Designing a minibinder for a Frankia RICIN domain-containing protein

Target sequence: MAHPTAPPPQRPAGPAVAAPPAVAAPAQGVLGRTFTDVATHSCLDSNAQGQVYTLGCNQGNYQHWVYAAGNDGVRLRNAQTNNCVGSRANPAPDGTRYQGTVYAIGCDGGAAQLWTTSSDGAGMTFRNAATGECLDSNADGRVYTQGCNHGDYQRWG

Starting binder: VSEVDLDALDELLLPLQRGRSSPAQLLYVFLIMNEDYFRGLSDEEVREKFREVFEEFRRRAEERGIDLDVDEDEIYEAFREAVEELRR

Backbone model:
Amino acid sequence: MAHPTAPPPQRPAGPAVAAPPAVAAPAQGVLGRTFTDVATHSCLDSNAQGQVYTLGCNQGNYQHWVYAAGNDGVRLRNAQTNNCVGSRANPAPDGTRYQGTVYAIGCDGGAAQLWTTSSDGAGMTFRNAATGECLDSNADGRVYTQGCNHGDYQRWG
Amino acid sequence: VSEVDLDALDELLLPLQRGRSSPAQLLYVFLIMNEDYFRGLSDEEVREKFREVFEEFRRRAEERGIDLDVDEDEIYEAFREAVEELRR
Repeated sequence: MAHPTAPPPQRPAGPAVAAPPAVAAPAQGVLGRTFTDVATHSCLDSNAQGQVYTLGCNQGNYQHWVYAAGNDGVRLRNAQTNNCVGSRANPAPDGTRYQGTVYAIGCDGGAAQLWTTSSDGAGMTFRNAATGECLDSNADGRVYTQGCNHGDYQRWG
Repeated sequence: VSEVDLDALDELLLPLQRGRSSPAQLLYVFLIMNEDYFRGLSDEEVREKFREVFEEFRRRAEERGIDLDVDEDEIYEAFREAVEELRR
């Protein structure tokens, strides 16, 4: 299952630099948080084309995600691009599934962009509402979904 | 992979209807969803398949009241470059 052939982008932090904080200024205008893969310590990242991958953490808004819990889960909106993370399953002819494709496109309210979360002391997992698969990564910085497995590649902190 | 997943276009049209994604971005994401198929094509086959996909995308968009006011050749150049990166 191939992703775009570019290696995980060496995305510089976009022009979004953390505003210099006043000491007490609450970060109400600083949107989102990072999500770091527990196994790799790399940050979930995305670009304007809609690729989703992990990359060394860089404090840029391409690595910041606004999420809001709703009644039925959360959506992950990129602070720089305003795209939402979605996934699409890749069924195999023998009834199994290849790894699901993860992408970011405009937020559309659909189930492919909706994630159920669970937490343990080691991190948070994201299960896609449309496919039932969990957000996953690997040491090469690829991001995809596959069957939920309780492993550290599927934990995000 | 012997065929593209044209039904992915229905999912991609949702943010287009809301004005939250461009046709170029969505066709790039379509490539990501079908990259095993495109990886195996010659340059001529990529051009021919792109034309077929773009016509189907436009047709499905028109069924939903969206008039794609875009330059197909410009989008194709971006798509072709992405396929070339996939082949590396």

All structures and binding changes here are computed predictions, not laboratory measurements.

Q: Is Arg20→Pro + Tyr28→Phe likely to make the binder stickier than its parent, the best design so far?

A: No, likely far less sticky. In the parent, binder Arg20 rests on target Gly106 and hydrogen-bonds to the Cys107 backbone, while binder Tyr28 lies against target Gln49 and Gln51, hydrogen-bonding to the latter. Both changes remove hydrogen-bond donors, but the variant has no reliable pose, and either could be responsible.

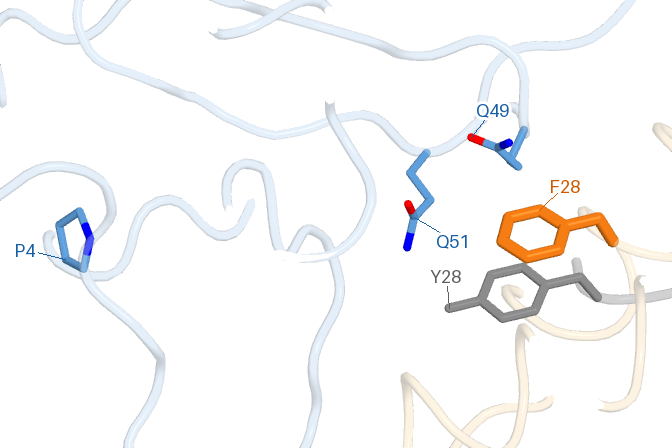
Tyr28→Phe near target Gln49 and Gln51, with the old side chain gray, the new one orange and target residues blue. Here and below, any dashes link polar atoms that lie close in one sampled model; the text counts only contacts that most of the models share.

Q: How does Arg39→Ile alter the binder's interaction with the target?

A: The predicted interaction is essentially unaltered, so the parent stays. Neither side chain at this second-helix position makes a lasting target contact, which may explain why losing the charge matters little.

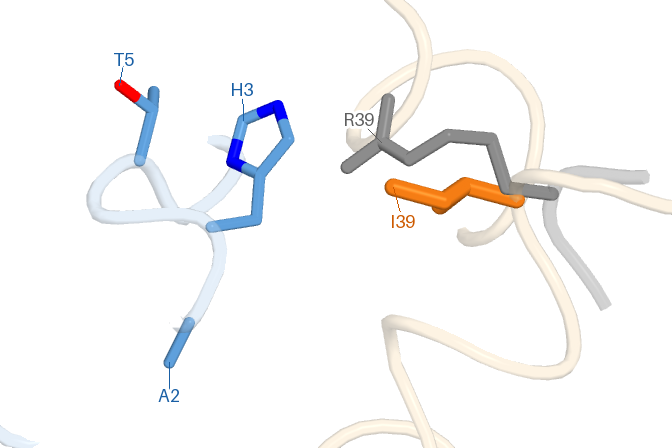
Arg39→Ile with target Ala2, His3 and Thr5.

Q: Can the Asp7→Gln + Leu86→Thr variant out-bind the parent?

A: No, it is predicted to fall far short, with no dependable placement on the target. In the parent, binder Asp7 only grazes target Arg88, and Leu86, in the fourth helix, has no steady target contact. Such sparse contacts do not explain the loss.

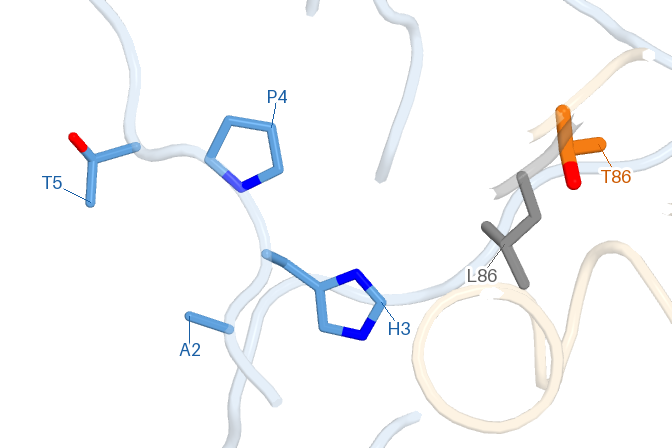
Leu86→Thr with target Ala2, His3, Pro4 and Thr5.

Q: How does Leu26→Gln change affinity for the target?

A: Predicted affinity drops sharply. The parent's Leu26, in the second helix, packs against target Ile105, whereas the variant cannot be docked with confidence. A polar amide is probably a poor partner for that hydrocarbon side chain.

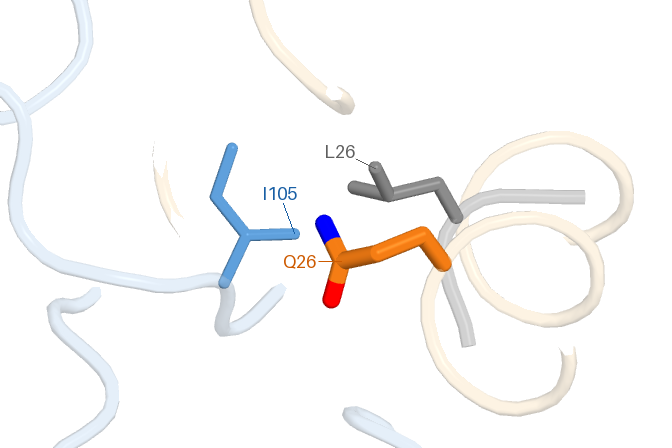
Leu26→Gln beside target Ile105.

Q: Does Tyr28→His + Leu86→His strengthen the binder's hold?

A: No, modelled binding gets much weaker. Binder His28 keeps the contact with target Gln49 but loses tyrosine's packing and hydrogen bond with Gln51, which binder His86 now brushes. Binder Gln25 also loses its hydrogen bond to the target Ala104 backbone. The shorter ring may not reach far enough, though the two changes cannot be separated.

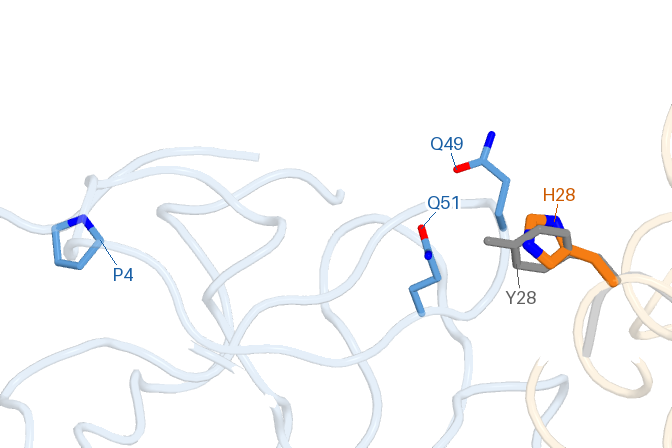
Tyr28→His near target Gln49 and Gln51.

Q: Is Pro15→Ala + Ile32→Leu likely to make the binder stickier?

A: No, likely much less sticky. Binder Pro15, in the first helix, nestles against target Ile105, Gly106 and Asp108, and the smaller alanine misses Asp108. Binder residue 32 skims target Gln51 and Thr101 either way. The binder also shifts, and its Arg20 loses target Gly106 and Cys107. The lost contacts suggest position 15 matters, without proving it.

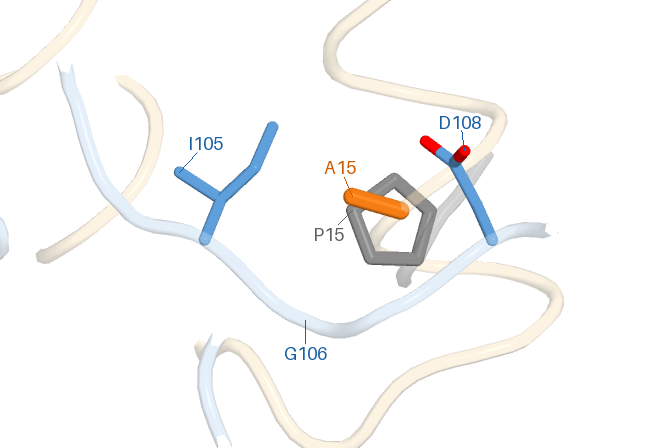
Pro15→Ala with target Ile105, Gly106 and Asp108.

Q: What does Asp5→Trp + Glu35→Ile do to the interaction?

A: The predicted interaction is greatly diminished, and no trustworthy pose emerges. Binder Asp5, in the opening loop, forms a salt bridge with target Arg88 that tryptophan cannot make. Binder Glu35 hardly reaches target Pro4. Removing the salt bridge is a plausible cause, though it is not tested alone.

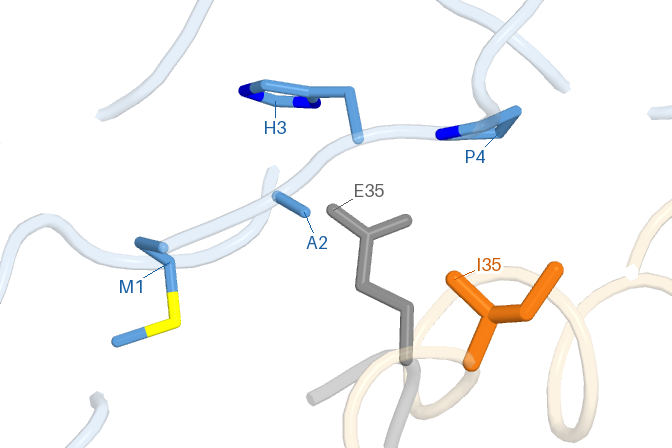
Glu35→Ile near target Pro4, with the variant laid onto the parent's pose.

Q: Can the Val29→Leu variant bind better than the parent?

A: No, its predicted binding is far poorer. Binder Val29, in the second helix, packs against target Tyr103 and Ile105, while the leucine variant has no convincing pose. Both residues are hydrophobic, so the trouble is probably shape: leucine's extra carbon and different branching may crowd a snug site.

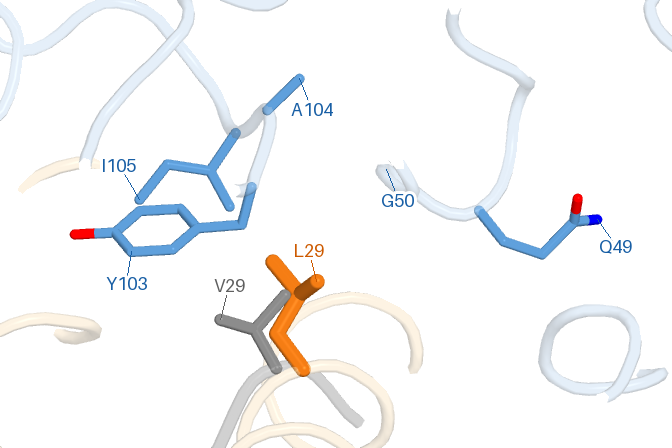
Val29→Leu with target Tyr103, Ala104 and Ile105.

Q: What effect does Leu86→Tyr have on affinity?

A: Predicted affinity falls steeply. Binder Leu86 has no steady target contact and tyrosine merely grazes target Gln51, so the contacts offer little explanation. Threonine and histidine here also appear in much poorer variants, suggesting that leucine may support the binder's own fold.

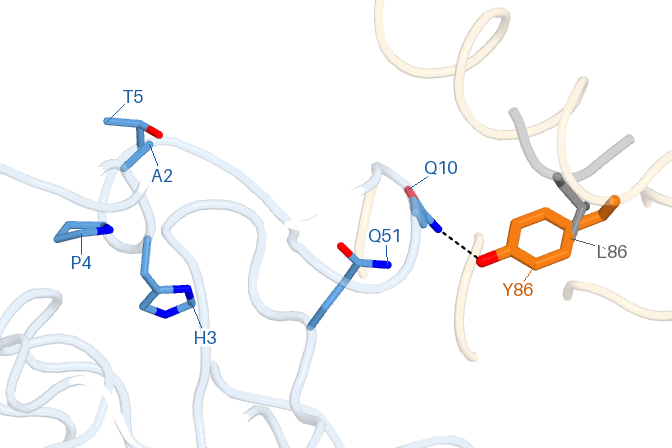
Leu86→Tyr with target Pro4, Gln10 and Gln51.

Q: Does Asp7→Gln + Asp36→Met tighten the binder's grip?

A: No, the predicted grip is much weaker, and the pose is uncertain. In the parent, binder Asp7 and Asp36 make only glancing contact with target Arg88 and Ala2, respectively. Both variants containing Gln7 fare badly, perhaps through lost charge near Arg88, but each carries a second change.

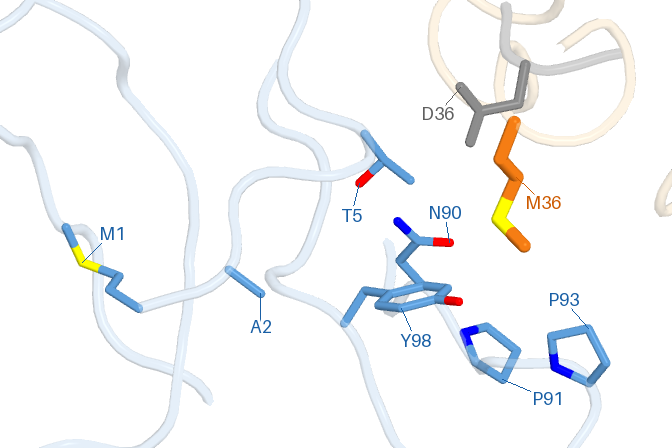
Asp36→Met with target Ala2, Asn90 and Pro91.

Q: Is Leu14→Met + Pro15→Ala likely to give a stickier binder?

A: No, likely a far less sticky one, with no reliable pose. The parent's Leu14 leans on target Asp108, and its Pro15 covers target Ile105, Gly106 and Asp108. This second loss with Ala15 suggests that proline's ring suits that surface, although Met14 may contribute.

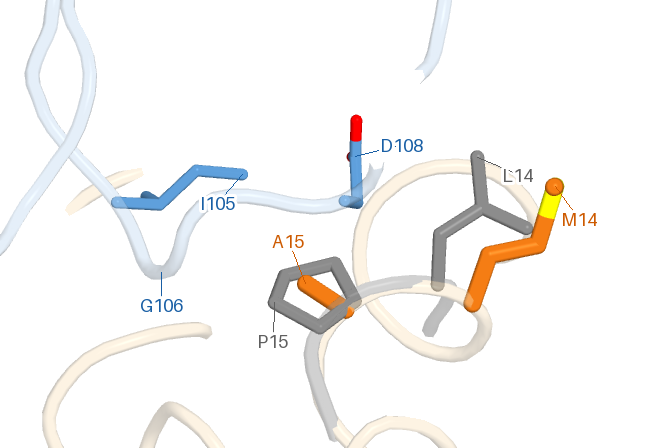
Leu14→Met + Pro15→Ala with target Ile105, Gly106 and Asp108.

Q: How does Met33→Ile alter the interaction?

A: The predicted interaction is enhanced, and this variant becomes the parent. Binder Ile33, in the second helix, keeps methionine's contacts with target Arg88 and Tyr103 and adds Thr101. Its branched, less flexible side chain may fit this strand surface better. The pose also shifts: binder Leu12 moves from target Ile105 to Tyr103, binder Glu11 loses its hydrogen bond to Tyr103, and binder Ser21 trades its bond to the target Gly106 backbone for packing on Ile105.

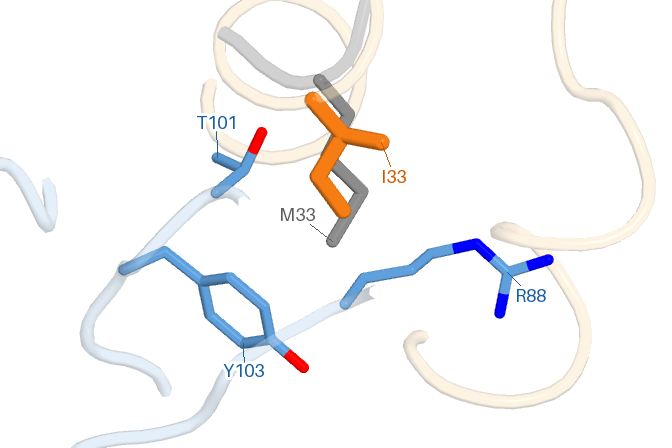
Met33→Ile with target Arg88, Thr101 and Tyr103.

Q: Can the Leu12→Met variant out-bind this parent?

A: No, it is predicted to tie, and the change is dropped. Binder Leu12 packs on target Tyr103, while methionine finds no steady partner. As the pose shifts, binder Ser21 swaps target Ile105 for its Gly106 bond, and binder Arg18 stops packing on target Asp108. Binder Leu26 and Tyr28 settle against target Ile105 and Gln51, respectively, so gains may offset losses.

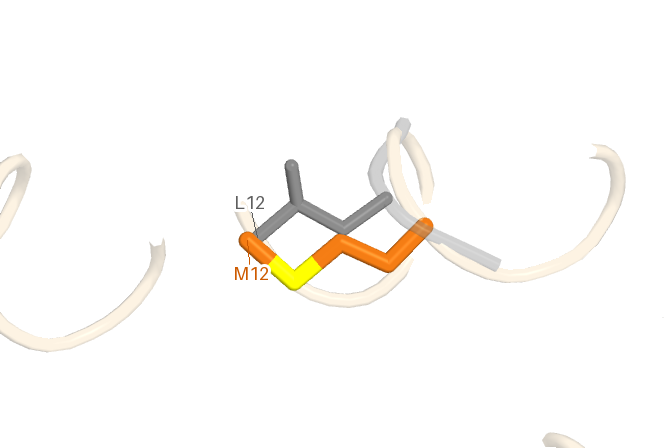
Leu12→Met, with the old binder laid onto the new pose and no target residue close enough to draw.

Q: How does Arg20→Lys + Leu26→Ile change affinity?

A: Predicted affinity rises, and both changes pass into the new parent. Binder Lys20, in the loop between the first two helices, still rests on target Gly106 but lacks arginine's hydrogen bond to the Cys107 backbone. Binder Ile26, like leucine in this pose, only brushes target Ile105, and it stays hydrophobic, unlike the earlier glutamine. Binder Ser21 leaves Ile105 and regains its bond to the Gly106 backbone. That bond may help, but neither change can be credited alone.

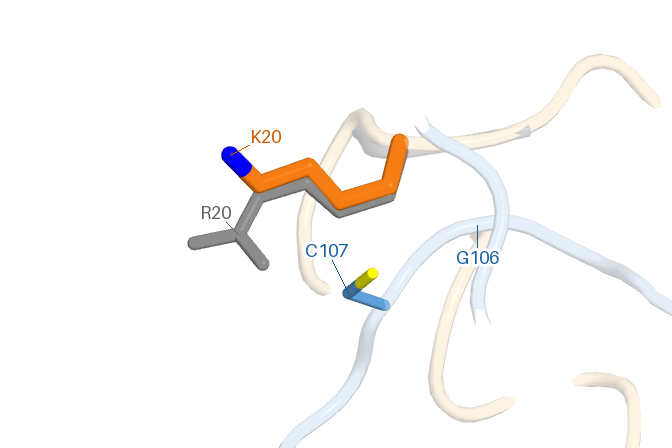
Arg20→Lys with target Gly106 and Cys107.

Q: Does Ile32→Leu strengthen the binder's hold?

A: No, predicted binding stays roughly where it was, so Ile32 remains. Both isomers pack against target Gln51 from the second helix. This tolerance points toward Ala15 in the earlier paired loss, though the parent has since changed.

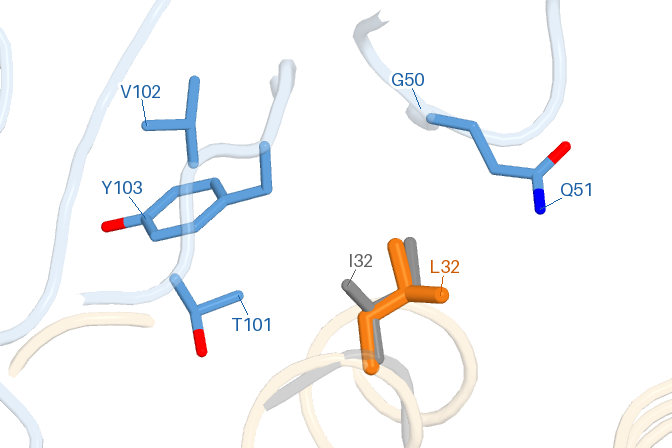
Ile32→Leu with target Gln51, Thr101 and Tyr103.

The best design carries Arg20→Lys + Leu26→Ile + Met33→Ile. It has a confidently modelled interface and is predicted to bind better than the starting binder.

Final sequence: VSEVDLDALDELLLPLQRGKSSPAQILYVFLIINEDYFRGLSDEEVREKFREVFEEFRRRAEERGIDLDVDEDEIYEAFREAVEELRR

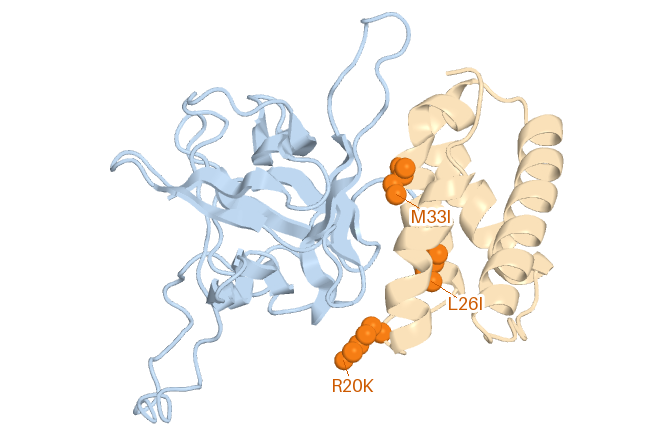
The final complex, with the target pale blue, the binder pale orange and side chains that differ from the start as orange spheres.

Against this target, the predictions favor compact hydrophobic side chains on the strand surface around Thr101, Tyr103 and Ile105. Binder Val29 and Ile33 have the clearest support, with leucine or isoleucine at 26 and 32. Binder Tyr28 lies against target Gln49, and the acidic Asp5 and Glu11 pair with target Arg88. Along the target loop from Gly106 to Asp108, the favored design has Leu14, Pro15 and Lys20 for packing, with Arg18 and Ser21 hydrogen-bonding to the target backbone.

The predictions argue against leucine at binder position 29, glutamine at 26 and tyrosine at 86, even though Leu86 lies outside the interface. Less certainly, because these changes come only in pairs, they discourage replacing Pro15 or Tyr28, putting proline at 20, or removing the negative charges at 5 and 7.